An aspartate stands amid the largely nonpolar side chains of a helical surface on the target, a DUF86 domain-containing protein from Eubacteriales, with a histidine to either side. An 80-residue minibinder lays its first helix along this surface. All structures and binding outcomes described here are computed, not measured.

Target sequence: MKKYIDIIRKTLDLADTCLQGLEHVKTCINKGRFEDGLIMLHDSVQGYYHMEKALVPVLAKLPDNGMSPLSEALRNALDAVISIQERGERAKVLELMQFSVVPAYKKWHTELNRCLRPYVAS

Starting binder: MPEKARFTLARIKFKIAIIRLNIDDEEEADKLIREALLRVLEYLPSGVNPELVERLRRAVDEGGDVEELERLFEELYRSV

Structure prediction before any mutation:
């Protein structure tokens, strides 16, 4: 378990940071700083995939939880916003961030905390 | 100007968190984190919390360990 406690702590820290990153994306796009927003979006997507990979052995040892369908929903939202940004549809990127990506991330993040935070709380 | 500083600090905080999660070798992680922190000094607009920036610059120049550099960065991050 000590092996997984460190991974859990680091993953929870990155998960908190990634939420802040997604909020920065929205702020950048709202202020017309679209290129900065894309940079932070890329970082956030990379952060999510790093967490998904790191969590494979951890989640395999947990009792039943909602992580799998929440991860699928979040991945689908990320795929959609990436596709829209590749087409250059800036207003739609903001819409997807506000109404799809951030809400899906928050649901995933809430379930992640429910499952894992007890292991690193004192 | 505060918004630009907040963005820069957020990017570096993000990079540090990814390094800590992804790199098992502590010496390699410390090296990468030190490099990321030097980017803060390079890209942060002048006038943003000059006392903390000067403390961080001094710690880098004196070869401070990465844990101390991270503490100073976190204080700077919270201040903006």
């Amino acid at each position: 378990m000590k092996k997984y406690i460190d991974i859990i702590r680091k993953t929870l820290d990155l998960a908190d940071t990634c939420l802040q990153g997604l909020e920065h994306v929205k702020t950048c796009i709202n202020k017309g700083r679209f290129e900065d927003g894309l940079i932070m979006l890329h970082d956030s997507v990379q952060g999510y995939y790093h967490m998904e990979k790191a969590l494979v052995p951890v989640l395999a040892k947990l009792p039943d939880n909602g992580m799998s369908p929440l991860s699928e929903a979040l991945r689908n939202a990320l795929d959609a916003v990436i596709s829209i940004q590749e087409r250059g549809e800036r207003a739609k990127v903001l819409e997807l961030m506000q109404f799809s990506v951030v809400p899906a991330y928050k649901k995933w993040h809430t379930e992640l905390n429910r499952c894992l935070r007890p292991y690193v709380a004192s | 100007m505060p918004e630009k500083a907040r963005f820069t600090l957020a990017r570096i905080k993000f990079k540090i968190a990814i390094i800590r999660l992804n790199i098992d070798d502590e010496e390699e992680a410390d090296k990468l984190i030190r490099e990321a922190l030097l980017r803060v000094l390079e890209y942060l607009p002048s006038g943003v919390n000059p006392e903390l920036v000067e403390r961080l610059r001094r710690a880098v120049d004196e070869g401070g360990d990465v844990e101390e550099l991270e503490r100073l960065f976190e204080e700077l991050y919270r201040s903006v």

The aspartate, target Asp43, forms a salt bridge with binder Arg11. The binder's Phe7, Ala10, Phe14, Ala17, Ile18 and Leu21 make a nonpolar stripe running from target His24 to target His50.

## Design 1: I18P

Replacing binder Ile18 with proline is predicted to destabilize the complex. Isoleucine rests against target Leu14, Gly47 and His50, whereas the proline variant cannot be placed reliably on the target. Proline lacks a backbone amide hydrogen and probably disrupts the binding helix.

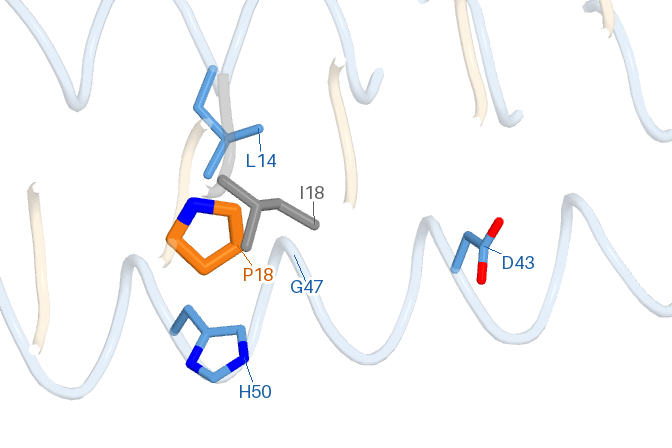
I18P near target Leu14, Asp43, Gly47 and His50, with the old side chain gray, the new one orange and target residues blue. Each close-up shows one of several predicted models, with close polar atoms joined by dashes; the description keeps to bonds found in a majority of the models.

## Design 2: E3G

With E3G, the binder ranks worse than the starting design. Glu3 forms salt bridges with target Lys31 and Arg33, while glycine only grazes Arg33. Lost charge pairing is the likely cost, and Glu3 stays.

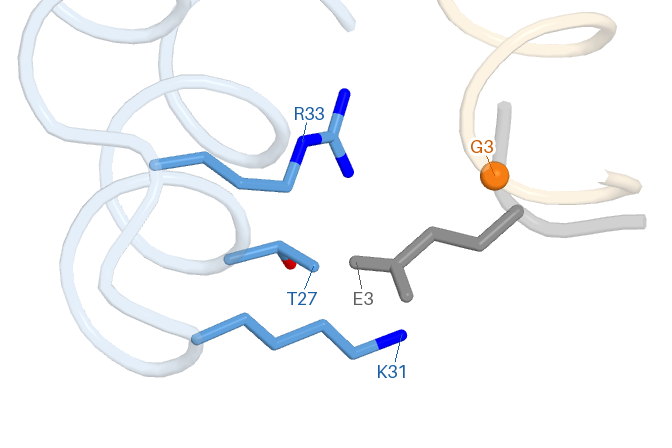
E3G beside target Thr27, Lys31 and Arg33.

## Design 3: I18M

The I18M binder is predicted to bind more tightly than the starting design. Methionine meets the same target residues as isoleucine, Leu14, Gly47 and His50, while binder Phe14 trades target Ser44 for Gly47. These contacts do not explain the gain, though a flexible, unbranched chain may fit the surface more easily. This becomes the best design so far.

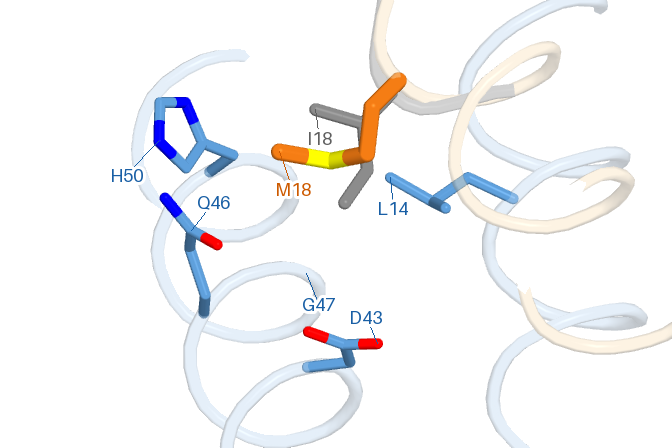
I18M among target Leu14, Gln46, Gly47 and His50.

## Design 4: F7G, A10I and E54D

When F7G, A10I and E54D are made together, the modelled interaction gets stronger. Gly7 gives up the phenyl ring's contacts with target Cys28, Asp36 and Met40, keeping only faint contact with His24 and Met40. One turn along, Ile10 reaches target Gln20 and Met40 as well as alanine's partner, His24. Binder Phe14 also gains Met40, and position 54, in the third helix, has no lasting target contact.

Shifting bulk from position 7 to 10 may seat the helix better, but no replacement can be credited alone. All three are carried forward.

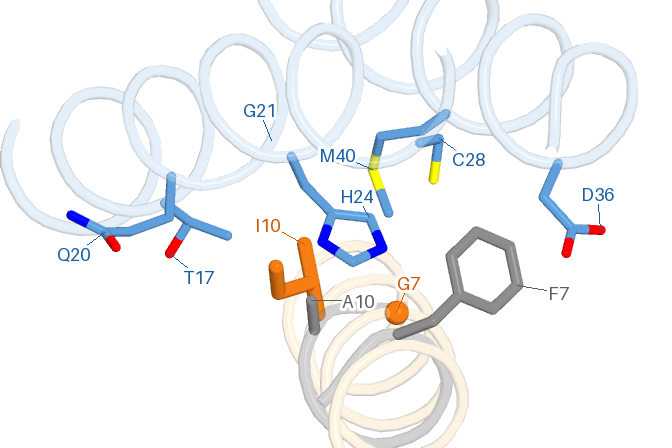
A10I and F7G with target Gln20, His24, Cys28, Asp36 and Met40.

## Design 5: G47S

G47S in the binder leaves predicted binding essentially unchanged from the best design so far. Neither glycine nor serine at this loop position engages the target consistently, which fits the outcome. Glycine is retained.

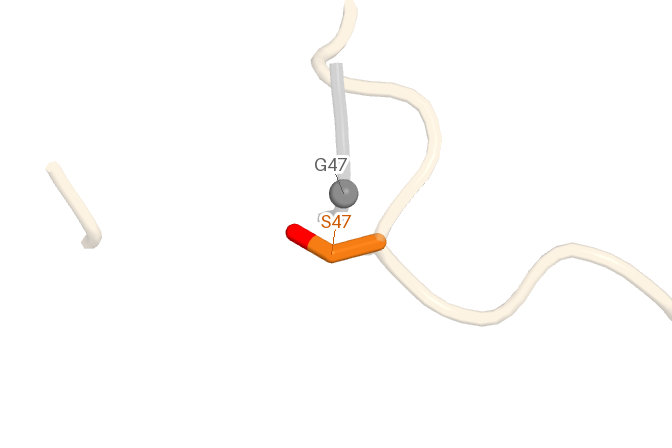
G47S in the binder, with no target residue near enough to be drawn.

## Design 6: G7I and D54E

The design carrying G7I and D54E is predicted to bind far more weakly. Ile7 contacts target Cys28, but binder Phe14 loses target Met40. Because position 54 still has no regular partner on the target, suspicion falls on Ile7, whose branching close to the backbone may hold the helix off the surface. Neither replacement is kept.

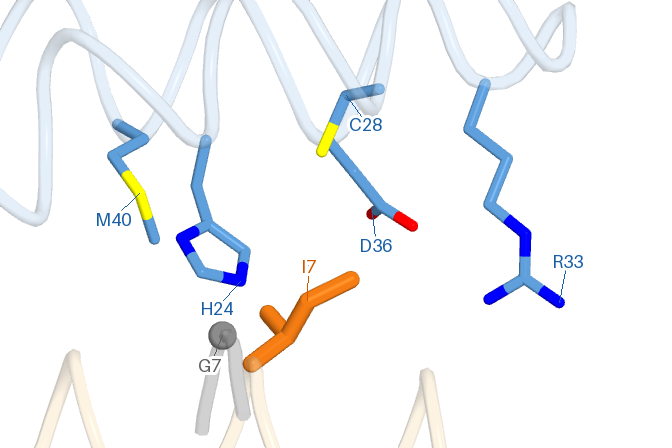
G7I near target His24, Cys28, Asp36 and Met40.

## Design 7: G7S

G7S ranks about level with the best design so far. Serine forms a hydrogen bond with target His24, while binder Ile10 loses target Gln20. The new bond may just offset the cost of fitting a side chain here. Gly7 remains.

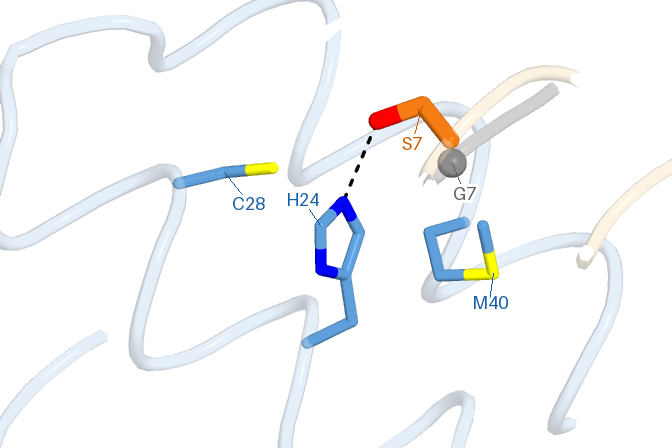
G7S beside target His24, Cys28 and Met40.

## Design 8: K4R

After K4R, the modelled interaction is about as strong as before. Binder Lys4 lies near the like charge of target Arg33. Arginine leans against that residue and adds a salt bridge to target Asp36, so attraction and repulsion may roughly balance. The replacement is not adopted.

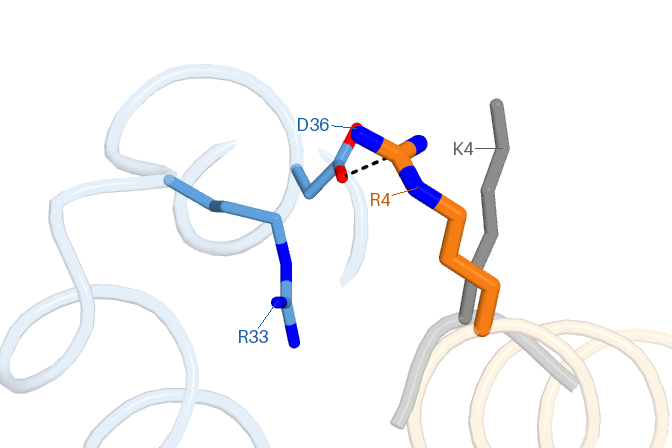
K4R with target Arg33 and Asp36.

## Design 9: G7A

G7A makes the modelled interaction weaker. Alanine presses against target His24, which glycine only brushes. Although alanine generally favors helices, its methyl group may crowd this spot without offering serine's compensating hydrogen bond. The binder keeps Gly7.

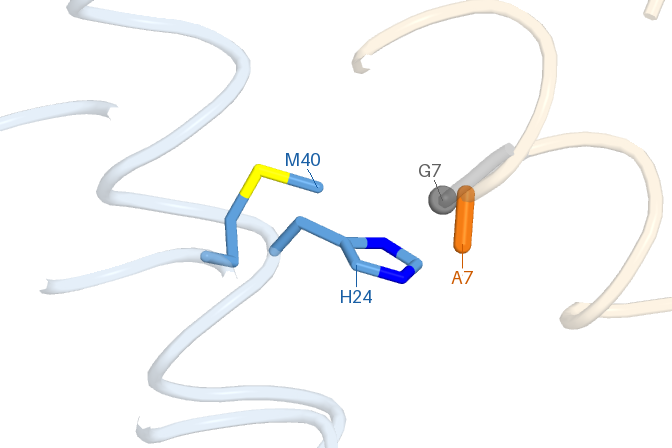
G7A next to target His24 and Met40.

## Design 10: I10V and R20K

Together, I10V and R20K have little effect on predicted binding. The shorter Val10 keeps target Gln20 but loses His24 and Met40. Lys20 preserves arginine's packing and backbone hydrogen bond with target Lys10. Elsewhere, binder Met18 gains target Leu14 and Gly47, which may compensate for the losses. Ile10 and Arg20 stay.

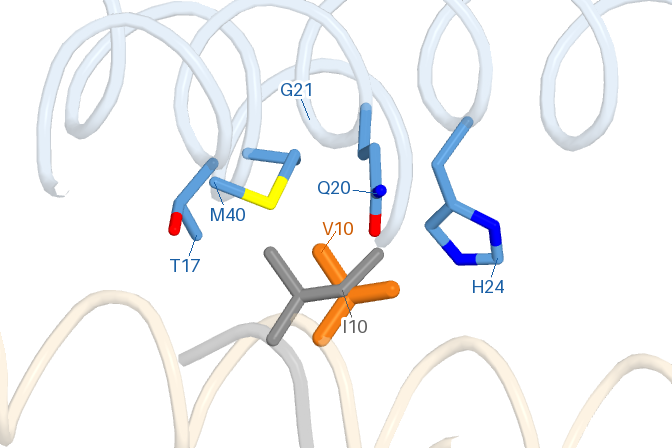
I10V near target Gln20, His24 and Met40.

## Design 11: E3N and L21D

The pair E3N and L21D is predicted to destabilize the complex greatly. Asn3 exchanges the salt bridge to target Arg33 for a hydrogen bond and loses contact with Thr27 and Lys31. Asp21 hydrogen-bonds to target His50 but gives up leucine's contact with Ala54, and binder Arg20 loses its backbone hydrogen bond to target Lys10.

Removing a charge pair at one end of the helix and putting a carboxylate on a partly nonpolar patch at the other could both be costly. Both replacements are discarded.

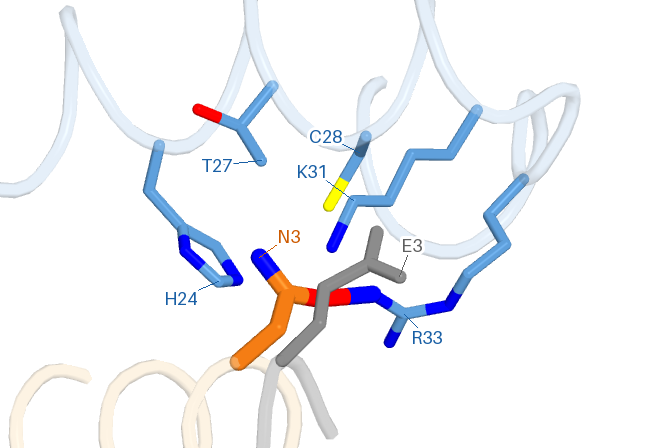
E3N with target Thr27, Lys31 and Arg33.

## Design 12: F14I

F14I is predicted to stabilize the complex. Isoleucine retains the ring's contacts with target Leu14, Thr17, Cys18 and Asp43 and releases Met40 and Ser44. Meanwhile, binder Met18 gains target Leu14, Gln46 and Gly47. A smaller residue at the center of the interface plausibly lets the next helical turn settle closer. This is now the best design so far.

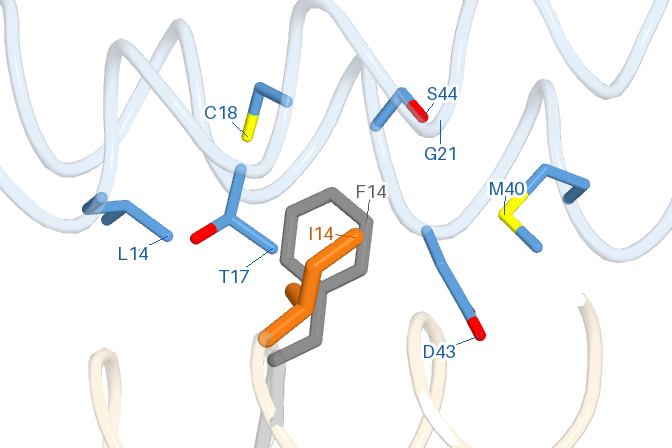
F14I among target Leu14, Thr17, Cys18, Met40, Asp43 and Ser44.

## Design 13: R6W

With R6W, the binder is predicted to bind more weakly. Arg6 hydrogen-bonds to target Gln20, whereas tryptophan merely lies against it. The glutamine amide appears better served by a flexible polar partner than by a broad ring, and Arg6 is retained.

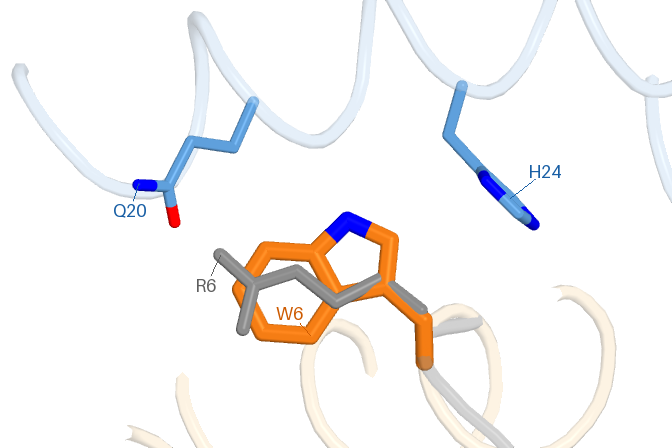
R6W beside target Gln20 and His24.

## Design 14: K4R, I14M and N22Y

Combining K4R, I14M and N22Y leaves the ranking about the same. Arg4 again pairs with target Asp36 while sitting near the positive Arg33. Met14 trades target Leu14 for Ser44, and Tyr22 rests against target Lys53, abandoning asparagine's hydrogen bond to His50. The replacements may each be neutral, or their effects may cancel. None is carried forward.

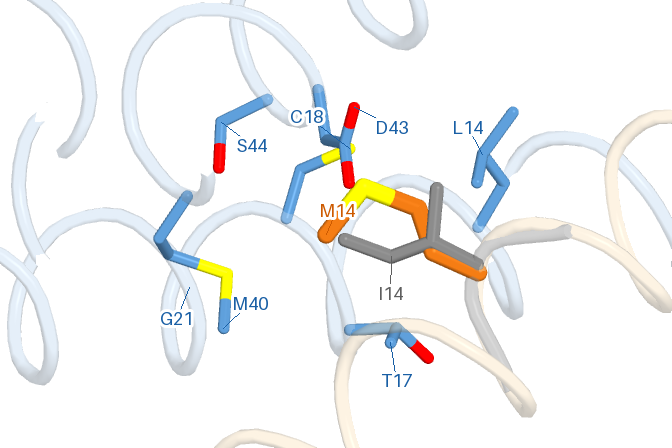
I14M among target Leu14, Thr17, Cys18, Asp43 and Ser44.

## Design 15: K4E, I10A and M18I

The modelled interaction gets much weaker with K4E, I10A and M18I. Despite its complementary charge, Glu4 scarcely reaches target Arg33. Ala10 loses isoleucine's packing against target Gln20, His24 and Met40, and Ile18 lacks methionine's contact with target Leu14. Binder Leu21 also parts from target His50 and Ala54.

Thinner packing along the helix is a likely cause, consistent with methionine's advantage in design 3, though the individual costs cannot be separated. The best design so far stands.

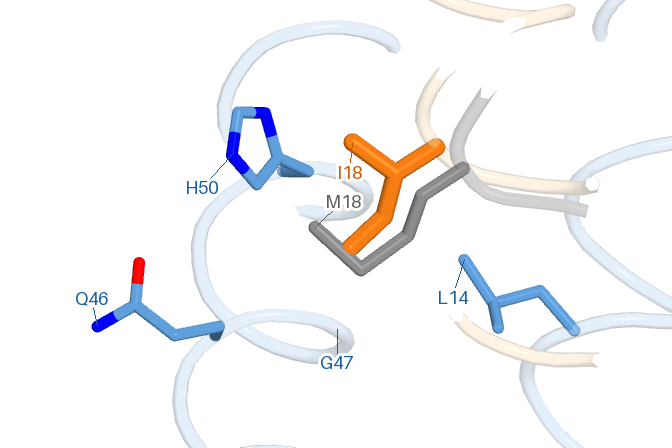
M18I near target Leu14, Gln46, Gly47 and His50.

## Design 16: A17G and E67D

The design with A17G and E67D ranks better. Ala17 sits against target Leu14, which glycine only skims, and position 67, in the fourth helix, has no persistent target contact before or after. Binder Met18 also loses target Leu14, and binder Lys13 loses a salt bridge to target Asp13. The contacts do not explain the predicted gain, which could come from either replacement. Both are kept.

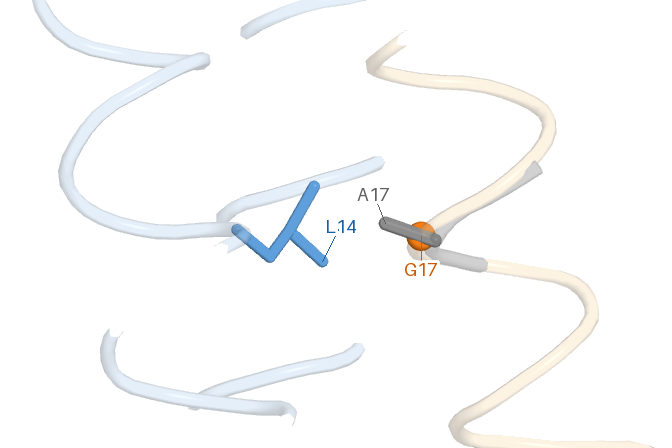
A17G next to target Leu14.

## What the predictions favor

Design 16 is the best overall. It carries F7G, A10I, F14I, A17G, I18M, E54D and E67D, ranks far better than the starting design, and has a confidently predicted interface.

Final binder: MPEKARGTLIRIKIKIGMIRLNIDDEEEADKLIREALLRVLEYLPSGVNPELVDRLRRAVDEGGDVDELERLFEELYRSV

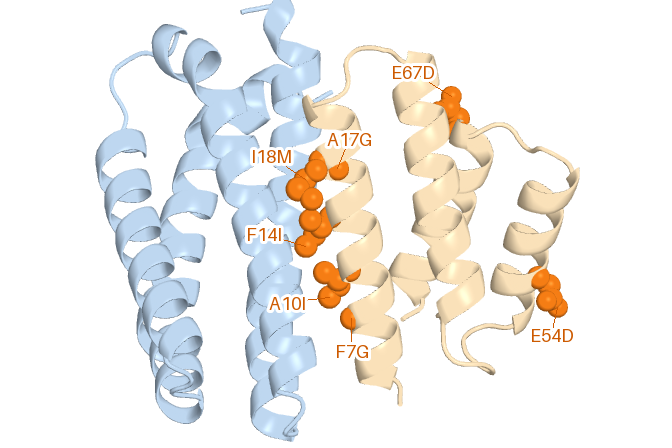
The final complex, with the target pale blue, the binder pale orange and side chains that differ from the start as orange spheres.

The predictions favor an unbroken helix with medium-sized nonpolar side chains along its binding face. Binder Ile10 lies against target His24 and Met40, Ile14 against Leu14 and Cys18, Met18 over Gly47 and His50, and Leu21 against Met51 and Ala54. Single replacements support isoleucine over phenylalanine at position 14 and methionine over isoleucine at 18. Position 7 does best with glycine or serine, while the evidence for Gly17 comes only from a paired change.

Polar partners line this stripe in the favored model: binder Glu3 with target Lys31 and Arg33, Arg6 and Tyr77 with Gln20, Arg11 with Asp43, Arg20 with Lys10, and Asn22 with His50. The predictions disfavor proline at position 18, alanine at 7, tryptophan at 6 and loss of the carboxylate at 3. On the less direct evidence of combined replacements, they also argue against isoleucine at 7, alanine at 10 and aspartate at 21.